Student: The target is the WD40 repeat domain-containing protein from Draconibacterium.
Target sequence: MNKIIAVILVTLTLFSYAQGDYKVKSFTTSGNHDAITILPDGKKFIAESSGSLDLWDIDSGKKVKTYTRSGSHNAIAVLPDGKRFIAESSGSLDLWDIDSGRKIRTYTKSGSHNAIAVLPDGKRFIAESSGSLDLWDIESGEKIRTYTKSGSHNAIAVLPDGKRFIAGSSGSLDLWNIE
Starting binder sequence: SFKKKITSILIVQFLSQVAQNPEMSDEEVEKRVEQFKSFLKQNGLYDEDMFKQFLDILPEIRK

Here is the predicted structure of the unmutated complex.
Amino acid sequence: MNKIIAVILVTLTLFSYAQGDYKVKSFTTSGNHDAITILPDGKKFIAESSGSLDLWDIDSGKKVKTYTRSGSHNAIAVLPDGKRFIAESSGSLDLWDIDSGRKIRTYTKSGSHNAIAVLPDGKRFIAESSGSLDLWDIESGEKIRTYTKSGSHNAIAVLPDGKRFIAGSSGSLDLWNIE
Amino acid sequence: SFKKKITSILIVQFLSQVAQNPEMSDEEVEKRVEQFKSFLKQNGLYDEDMFKQFLDILPEIRK
């Protein structure tokens, strides 16, 4: 079982807050899982499994769609619209249409992207890129800002205010202003 | 190291959950912080320097 998935499940259990304690069901198959994200409807999730990037239905336990069967996918973030997601694919950082399964845009084809967080406005995202933290415009595809060019960032969370984000690395935890 | 990578992910997730629940009392947050510290120690994931940084950031995300 992928240690990152197990860690996420334990954290959710410790912090049960919305409707009491949640027990997250396991949908993992054999193999390693590098990234998972739940859609805003709470009914589907997107996960990587052994190079396959798939959409799953939580209640049925069935795979609904396969986006790609190859590569490494270390980070996934669903947009607030519930219709698109951003994923890393072997150095490529791509925007996907959930229903059609088509890749809409590629933001970059190089680097390593271990964390992605979409801002609440649904118009921008922050991604880690081989030590940098970059702010991107989703629709134009342009990089708006680089916050740092060093470090190895394993987690990014945008705060609900849409004005700050937390980034974690092996060496530091930092609170950043987006603007 | 791999342990520090996991610890940083857990800390960011904990901070995000606290930020998403601003109605939570200081007493409740303190209780959950102690539970989190114990969990990290029990699983060999506690890193003193990272936990100090976490404690420094925690009040800032509640402002």
């Amino acid at each position: 079982m992928n240690k990152i998935i197990a860690v996420i499940l334990v954290t959710l259990t410790l912090f049960s807050y919305a409707q009491g304690d949640y027990k997250v069901k396991s949908f993992t198959t054999s193999g390693n899982h590098d990234a998972i994200t739940i859609l805003p409807d709470g009914k589907k999730f997107i996960a990587e499994s052994s190079g396959s990037l798939d959409l799953w239905d939580i209640d049925s336990g069935k795979k609904v769609k396969t986006y790609t069967r190859s590569g490494s996918h270390n980070a996934i973030a669903v947009l607030p619209d519930g219709k698109r997601f951003i994923a890393e694919s072997s150095g490529s950082l791509d925007l996907w249409d959930i229903d059609s399964g088509r890749k809409i845009r590629t933001y970059t084809k190089s680097g390593s992207h271990n964390a992605i967080a979409v801002l609440p406005d649904g118009k921008r995202f922050i991604a880690e890129s081989s030590g940098s933290l970059d702010l991107w415009d989703i629709e134009s595809g342009e990089k708006i800002r680089t916050y740092t060019k060093s470090g190895s960032h394993n987690a990014i969370a945008v705060l609900p205010d849409g004005k700050r984000f937390i980034a974690g690395s092996s060496g530091s935890l930092d609170l950043w202003n987006i603007e | 190291s791999f342990k520090k990578k996991i610890t940083s992910i857990l800390i960011v997730q904990f901070l995000s959950q606290v930020a998403q629940n601003p109605e939570m009392s200081d007493e409740e947050v303190e209780k959950r912080v102690e539970q989190f510290k114990s969990f990290l120690k029990q699983n060999g994931l506690y890193d003193e320097d990272m936990f100090k940084q976490f404690l420094d950031i925690l009040p800032e995300i509640r402002k």
Everything said here about structure or binding comes from computer prediction, not from measurement. The first round swaps S8A/L15K/F39Y, with Ser8 and Leu15 on the binder's first helix and Phe39 on its second. How does it fare?

Tutor: The trio is predicted to diminish binding greatly, so the starting design stays the best design so far. In that design, the binder's Ser8 hydrogen-bonds to the target's Asn154 and sits against its Gly168, Leu15 rests on the target's Ile166, and Phe39 rests on its Val10. With the swaps, the model no longer places the binder confidently, so no new contacts can be read. A likely contributor is a charged lysine facing greasy Ile166, but the three swaps came together and none can be singled out.

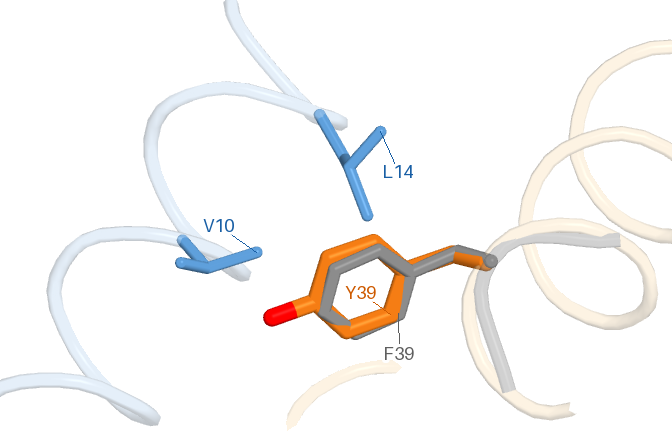
Close-up of F39Y, laid onto the earlier design's pose, with the old side chain gray, the new one orange, and the target's Val10 and Leu14 blue. Dashes in these pictures mark polar contacts in a single prediction; the text goes by what most predictions agree on, which may be fewer bonds.

Student: Next is S8F alone, on the starting design. Does a large aromatic side chain work at that spot on helix 1?

Tutor: No, S8F is predicted to diminish binding by a wide margin, and the starting design is kept. Ser8 is small and polar, and it both hydrogen-bonds to the target's Asn154 and lies against Gly168. Phenylalanine cannot make that side-chain hydrogen bond and is much larger, which probably suits this close contact poorly. The predicted placement is lost here too, this time from a single swap.

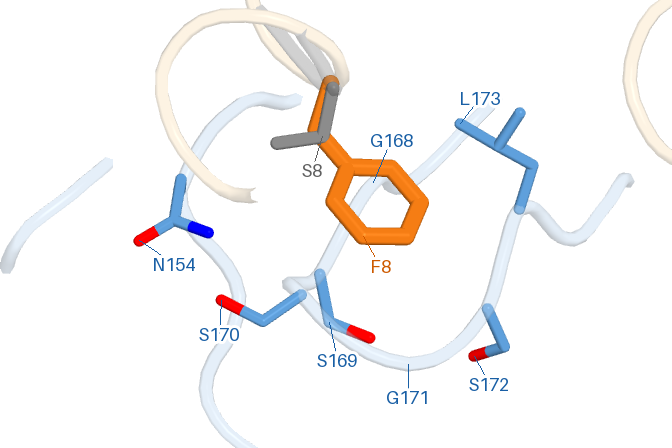
Close-up of S8F, laid onto the earlier design's pose, near the target's Asn154, Gly168 and Ser169.

Student: Then S8A/M24L/F54Y, again on the starting design. Met24 is in the loop after helix 1, and Phe54 is on helix 3. What does the prediction say?

Tutor: A large drop: the set is predicted to diminish binding, and the starting design remains the best. Before the swaps, Ser8 holds the target's Asn154, Met24 lies against the target's Phe15, and Phe54 is only just within reach of Leu173. Afterwards the binder has no reliable position on the target. Alanine's inability to hydrogen-bond to Asn154 through its side chain may contribute, but S8A has now appeared only alongside other swaps, so its share is unknown.

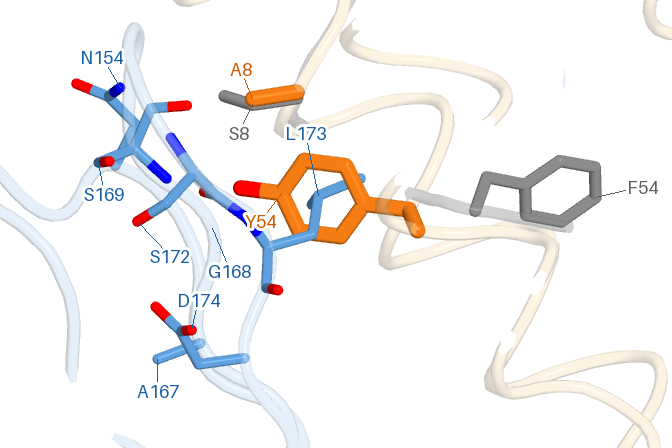
Close-up of S8A and F54Y, laid onto the earlier design's pose, near the target's Asn154, Gly168 and Leu173.

Student: F54N isolates position 54. Can asparagine stand in for that phenylalanine on helix 3?

Tutor: The model says not: F54N is predicted to diminish binding severely, and the starting design stays in front. That is striking, because Phe54 makes only marginal contact with the target's Leu173. Confidence in the docked position disappears all the same. The slight contact doesn't account for so large a loss. One possibility is that a greasy residue here matters more to the binder's own fold than to the interface, though the contacts cannot show that.

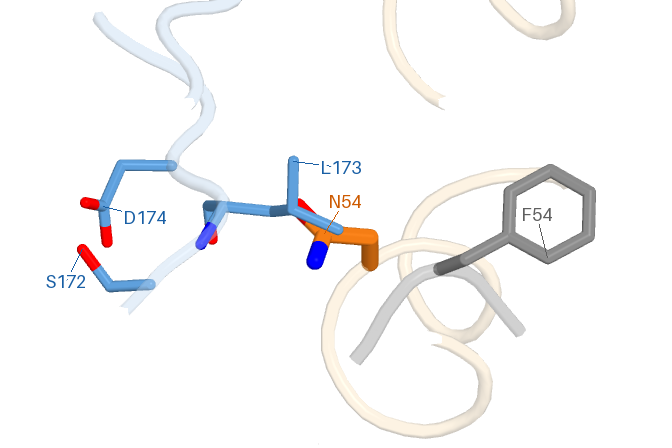
Close-up of F54N, laid onto the earlier design's pose, near the target's Ser172, Leu173 and Asp174.

Student: Now L10W, on helix 1 of the starting design. Does more aromatic surface help?

Tutor: L10W is predicted to leave binding about where it was, so the starting design is retained. Leu10 rests on the target's Val7. Trp10 gives that up for a glancing touch on the target's Val10, and the hydrogen bond from the binder's Ser8 to Asn154 goes missing as well. The added bulk seems to find no firm partner, yet the prediction registers no clear penalty for the lost contacts.

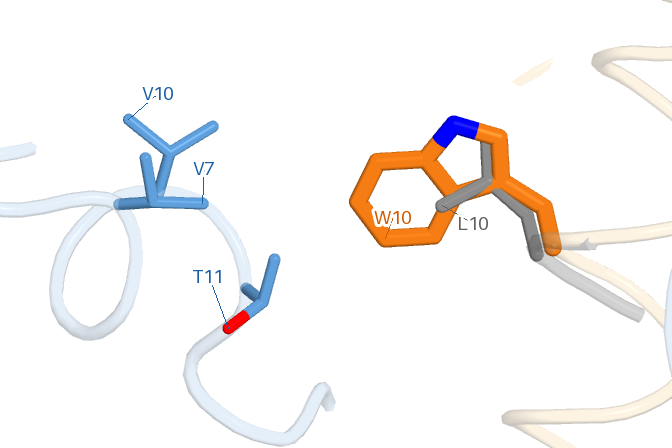
Close-up of L10W, near the target's Val7, Val10 and Thr11.

Student: K63M changes the binder's very last residue, in the loop at its end. Does that matter?

Tutor: In the prediction, very much: K63M is expected to diminish binding sharply, and it isn't carried forward. Lys63 is only at the fringe of contact with the target's Arg164, and the methionine version has no dependable docked arrangement. The contacts do not explain this result. Losing so faint a touch, between two positively charged residues, would not be expected to cost much.

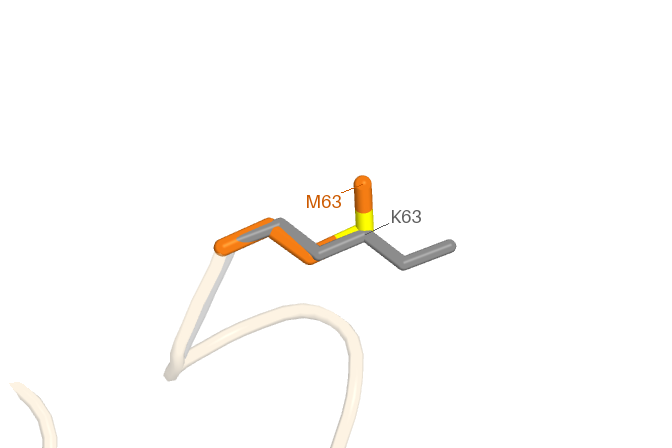
Close-up of K63M, laid onto the earlier design's pose, with no target residue near enough to be drawn.

Student: L15H returns to a position from the first round, this time alone. Is histidine tolerated there?

Tutor: It isn't; L15H is predicted to diminish binding heavily, and the starting design holds its place. Leu15, on helix 1, rests on the target's Ile166, a greasy residue on a strand. Histidine is more polar, which probably makes it a poorer partner for isoleucine. Again the model cannot settle on a binding position, and here the swap stands by itself.

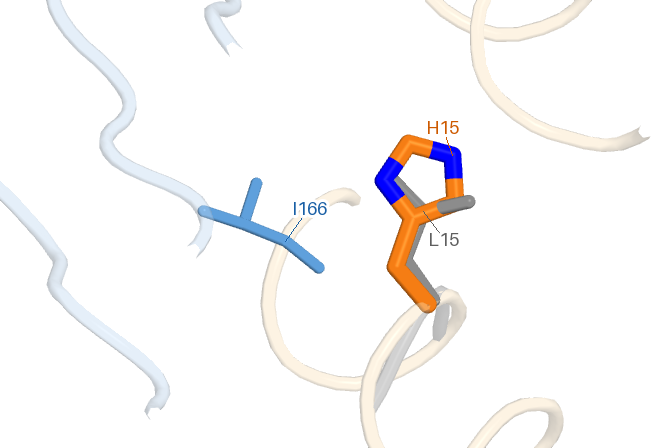
Close-up of L15H, laid onto the earlier design's pose, near the target's Ile166.

Student: F2E sits near the start of helix 1 in the starting design. What does a negative charge do there?

Tutor: It is predicted to boost binding, so the F2E design becomes the best design so far. Phe2 has no steady contact with the target, and Glu2 gains only a light brush against the target's Ile4. The interface therefore hardly explains the improvement. A plausible reading is that an exposed position suits a charged residue better than a greasy one.

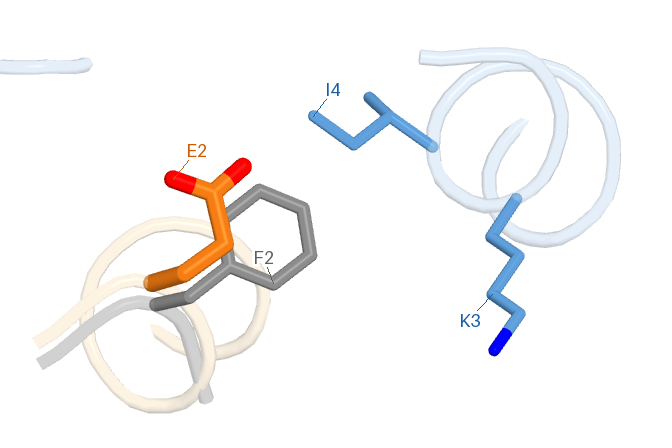
Close-up of F2E, near the target's Lys3 and Ile4.

Student: Starting from the F2E design, F14K puts a lysine in the middle of helix 1. Does the charge pay off here too?

Tutor: Far from it. F14K is predicted to diminish binding greatly, and the F2E design stays the best. Phe14 lies against the target's Phe15, one aromatic ring beside another. Lysine brings a charge and no ring, a likely mismatch for that greasy surface, and the binder's predicted placement falls apart.

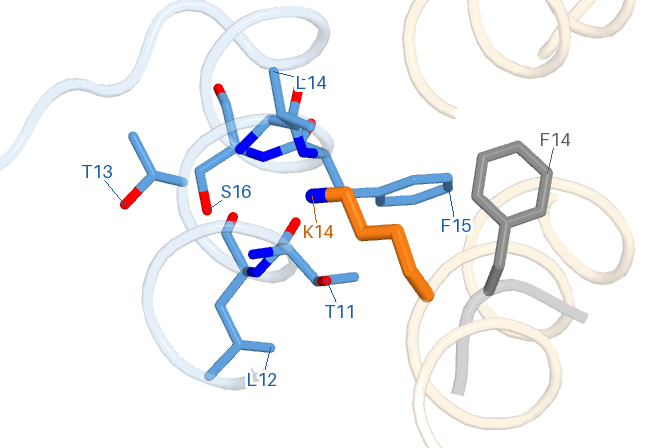
Close-up of F14K, laid onto the earlier design's pose, near the target's Leu14, Phe15 and Ser16.

Student: K4L goes the other way, from charged to greasy, near the start of helix 1. How does it do on the F2E design?

Tutor: K4L is predicted to boost binding and is carried forward. Lys4 and Leu4 both rest on the target's Ser170, so the direct contact is preserved. What changes is elsewhere: the binder's Arg32 now hydrogen-bonds to the backbone of the target's Leu14, and its Met50 settles against Gly171 and Ser172. Leucine may simply suit a packed spot better than a charged lysine, but how it brings about the distant gains isn't clear.

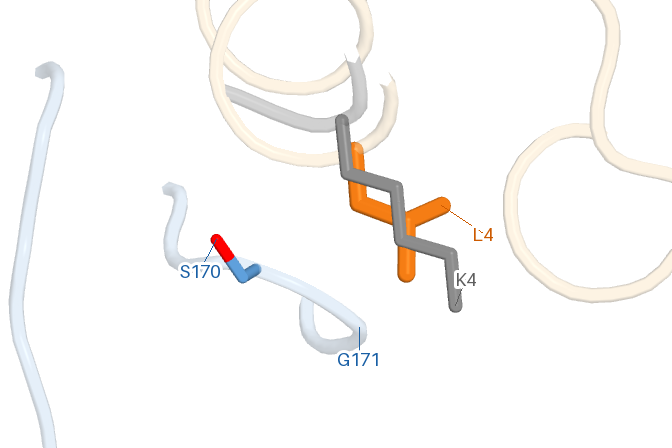
Close-up of K4L, near the target's Ser170 and Gly171.

Student: On that new best, Q20Y comes near the end of helix 1. Does tyrosine improve on glutamine?

Tutor: Q20Y is predicted to diminish binding, so the design with K4L remains the best. This happens even though the local contacts look richer. Gln20 just grazes the target's Pro160, whereas Tyr20 packs against it and hydrogen-bonds to the backbone of Val158. The contacts offer no explanation for the loss, a reminder that gaining contacts is not the same as gaining predicted affinity.

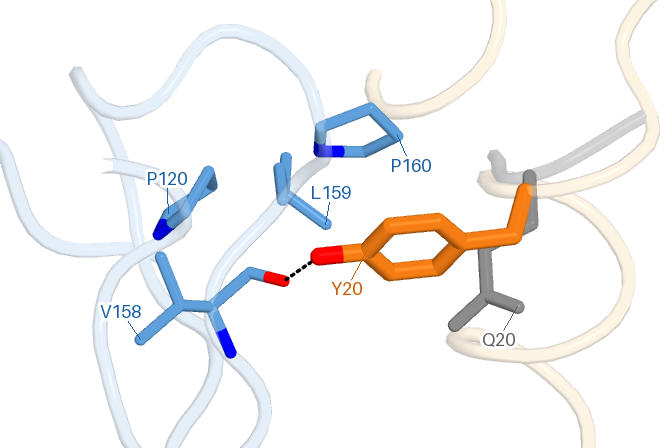
Close-up of Q20Y, near the target's Val158, Leu159 and Pro160.

Student: The next swaps are I11L/Q17A/F39Y, the first two on helix 1 and the last on helix 2. F39Y was in the opening trio. What happens in this company?

Tutor: Together they are predicted to boost binding, and all three are kept. Each new residue holds its predecessor's partner on the target: Leu11 on Leu173, Ala17 on Phe15, and Tyr39 on Val10. A hydrogen bond from the binder's Ser8 to Asn154 also appears. All three swaps keep the side chains compatible with packing, but which of them drives the gain is unknown. At least F39Y is evidently no barrier to a good prediction.

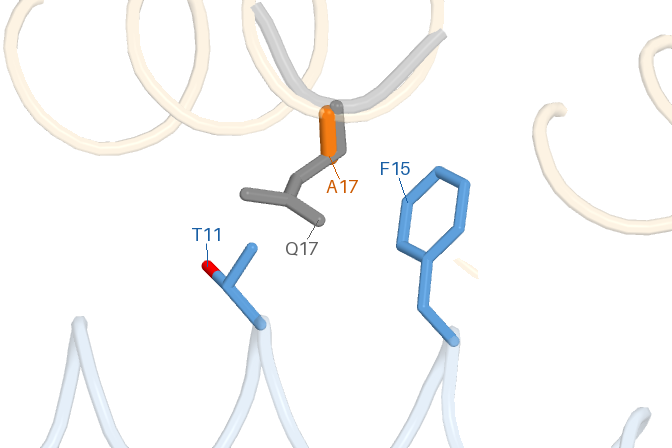
Close-up of Q17A, near the target's Thr11 and Phe15.

Student: Q20Y is tried again, now on this improved design. Does the new background change the answer?

Tutor: Somewhat: this time Q20Y is predicted to make no real difference to binding, and the design is left as it was. Tyr20 again hydrogen-bonds to the backbone of the target's Val158, and it now packs on both Leu159 and Pro160, where Gln20 only skims Pro160. Even so, the extra contacts bring no predicted benefit. The penalty seen earlier depends on the background, for reasons the contacts don't reveal.

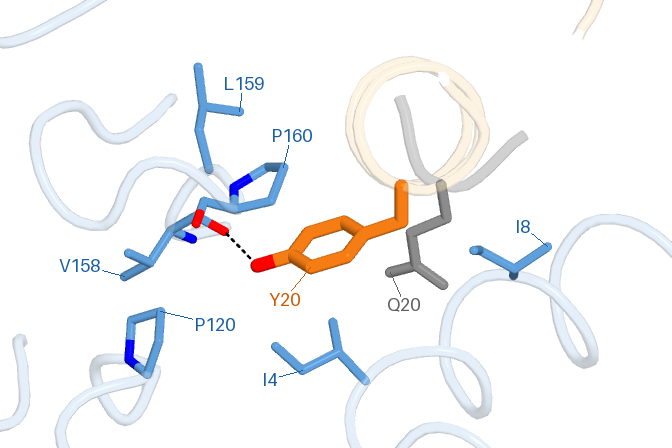
Close-up of Q20Y on the later design, near the target's Val158, Leu159 and Pro160.

Student: V12L is a modest change on helix 1, one greasy residue for a slightly larger one. Is it harmless?

Tutor: Not by this prediction: V12L is expected to diminish binding drastically, and the best design so far is unchanged. Val12 lies among the target's Ala155, Ala157 and Ile166. Leucine is just as greasy, so size or shape is the likelier problem, with perhaps too little room for the larger side chain. The model finds no trustworthy position for the variant.

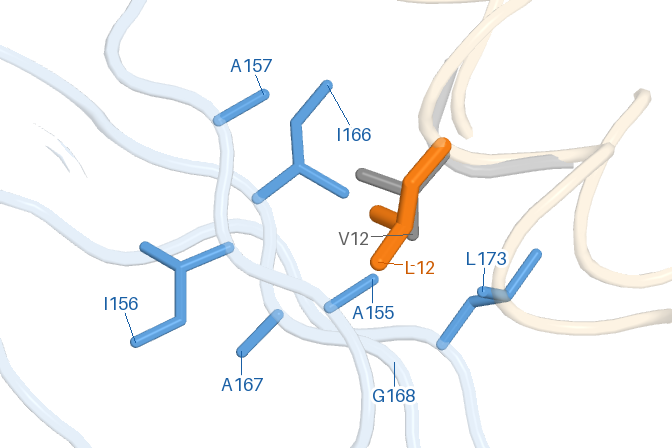
Close-up of V12L, laid onto the earlier design's pose, near the target's Ala155, Ala157 and Ile166.

Student: Now K5T/S8N/Q53S, two swaps on helix 1 and one on helix 3. All three new residues are polar. Is that enough?

Tutor: The combination is predicted to diminish binding, and none of it is kept. Thr5 still touches the target's Asn154, as Lys5 does. Asn8 keeps the hydrogen bond to Asn154 and adds one to the backbone of Ser169. Ser53, however, loses the hydrogen bonds that Gln53 makes to the backbones of Gly171 and Leu173, perhaps because serine is shorter. The binder's Leu4 and Ile9 also lose contacts, with Ser170 and Asn154 respectively. The blame cannot be divided among the three.

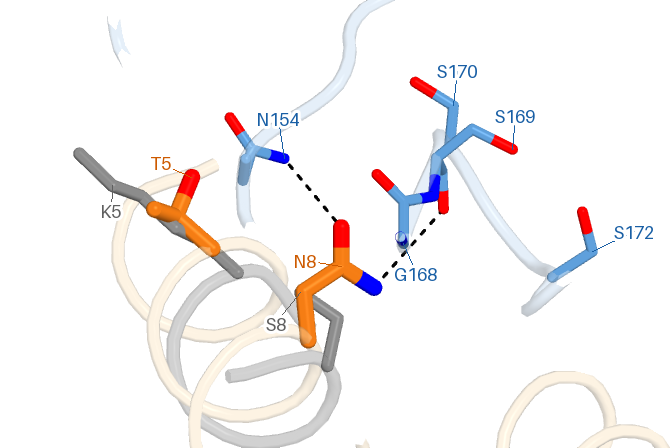
Close-up of K5T and S8N, near the target's Asn154, Gly168 and Ser169.

Student: K5R/L10H changes two helix 1 positions on the same best design. Does this pair do better?

Tutor: Yes, the pair is predicted to boost binding and becomes the best design so far. Arg5 keeps Lys5's contact with the target's Asn154, and its backbone also hydrogen-bonds to Ser170. Leu10 rests on Val7, but His10 both packs on and hydrogen-bonds to the target's Tyr17. A polar aromatic residue plausibly suits tyrosine. The whole binder shifts, too: Phe14 gains Tyr17 and Gln20 gains Val10, while Ala17 leaves Phe15 and Tyr39 leaves Val10. The two swaps' shares can't be separated.

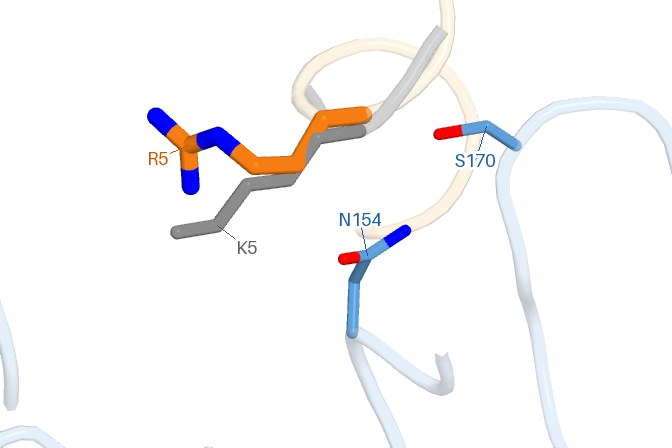
Close-up of K5R, near the target's Asn154 and Ser170.

Student: On that design, R5Y/L15W/M50T touches helix 1 twice and helix 3 once. What is the result?

Tutor: The set is predicted to diminish binding very strongly, so the K5R/L10H design is retained. There, Arg5 meets Asn154 and Ser170 on the target, Leu15 meets Ile166, and Met50 rests on Gly171 and Ser172. With the swaps, no convincing docked position remains. Tryptophan's bulk at position 15 and threonine's smaller reach at position 50 are both possible causes, but the round doesn't tell them apart.

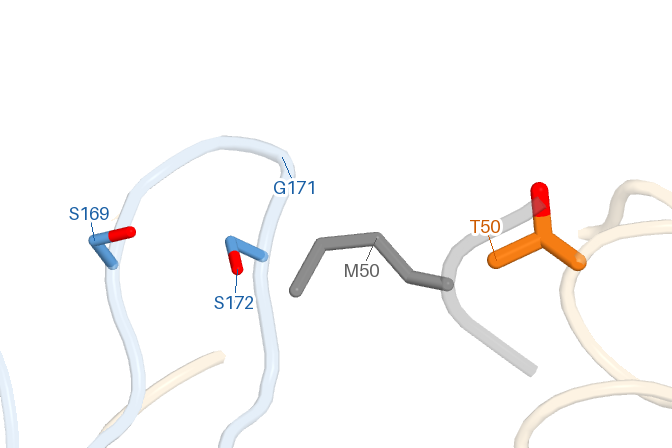
Close-up of M50T, laid onto the earlier design's pose, near the target's Gly171 and Ser172.

Student: L4I exchanges two greasy residues of equal size near the start of helix 1. Can isoleucine replace leucine?

Tutor: L4I is predicted to diminish binding, and the K5R/L10H design keeps its lead. Ile4 still rests on the target's Ser170, just as Leu4 does. Around it, though, the binder's Arg5 loses its backbone hydrogen bond to Ser170, Ser8 loses Ser169, and Arg32 loses Leu14, while Gln20 gains Pro160. Since size and greasiness match, the different branching of isoleucine is the likeliest cause.

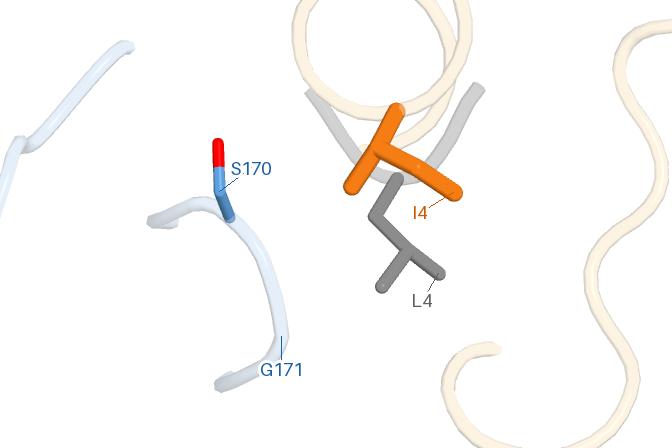
Close-up of L4I, near the target's Ser170 and Gly171.

Student: So which design finishes best, and how does it compare with the start?

Tutor: It is the one from the K5R/L10H round, which also carries F2E, K4L, I11L, Q17A and F39Y. Its binding is predicted to be far better than the starting design's, with a confidently modelled interface.
Final binder sequence: SEKLRITSIHLVQFLSAVAQNPEMSDEEVEKRVEQFKSYLKQNGLYDEDMFKQFLDILPEIRK

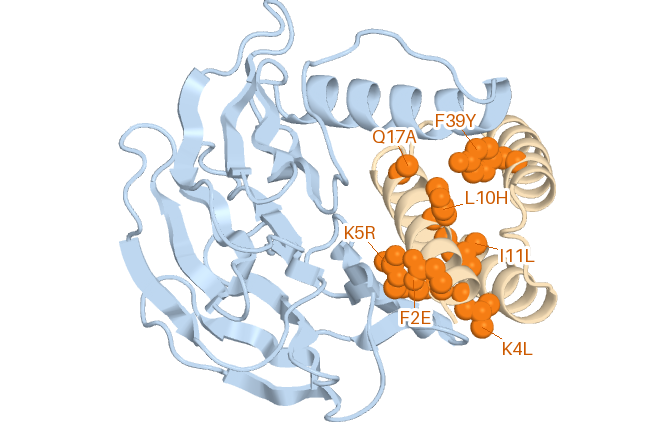
The whole final complex, with the target pale blue, the binder pale orange, and the side chains that differ from the start shown as orange spheres.

Student: What, then, does this target want from a binder?

Tutor: The predictions favor a first helix that carries most of the interface, with each position matched to its neighbors on the target. Position 8 wants something small and polar beside Asn154 and Gly168: phenylalanine fails alone, alanine fails only in company, and asparagine keeps the hydrogen bond but belongs to a losing set. Position 12 favors valine over leucine against the target's alanines. Position 15 favors leucine against Ile166; histidine fails alone, while lysine and tryptophan fail in sets. Position 14 wants an aromatic residue rather than lysine, facing the target's Leu14 and Tyr17 in the final design.

At position 4, leucine is favored over both lysine and isoleucine. Arginine at 5 and histidine at 10 work as a pair, with histidine meeting Tyr17, but neither is proven alone. Position 11 accepts isoleucine or leucine against Leu173.

Student: And beyond that helix?

Tutor: On helix 2, position 39 accepts phenylalanine or tyrosine, and in the final design Tyr39 rests on Tyr17. On helix 3, Gln53 hydrogen-bonds to the backbones of Gly171 and Leu173, Met50 covers Gly171 and Ser172, and Ile57 and Ile61 supply greasy contacts. Replacements at 50 and 53 were tried only in losing sets, so keeping those residues is the cautious choice.

The predictions also favor glutamate over phenylalanine at position 2, phenylalanine over asparagine at 54, and lysine over methionine at 63, although contacts with the target explain none of these well. Above all, they advise against bulk where the fit is close, against charge or extra polarity on greasy patches, and against counting on added contacts alone: tyrosine at position 20 gains several and never improves the prediction.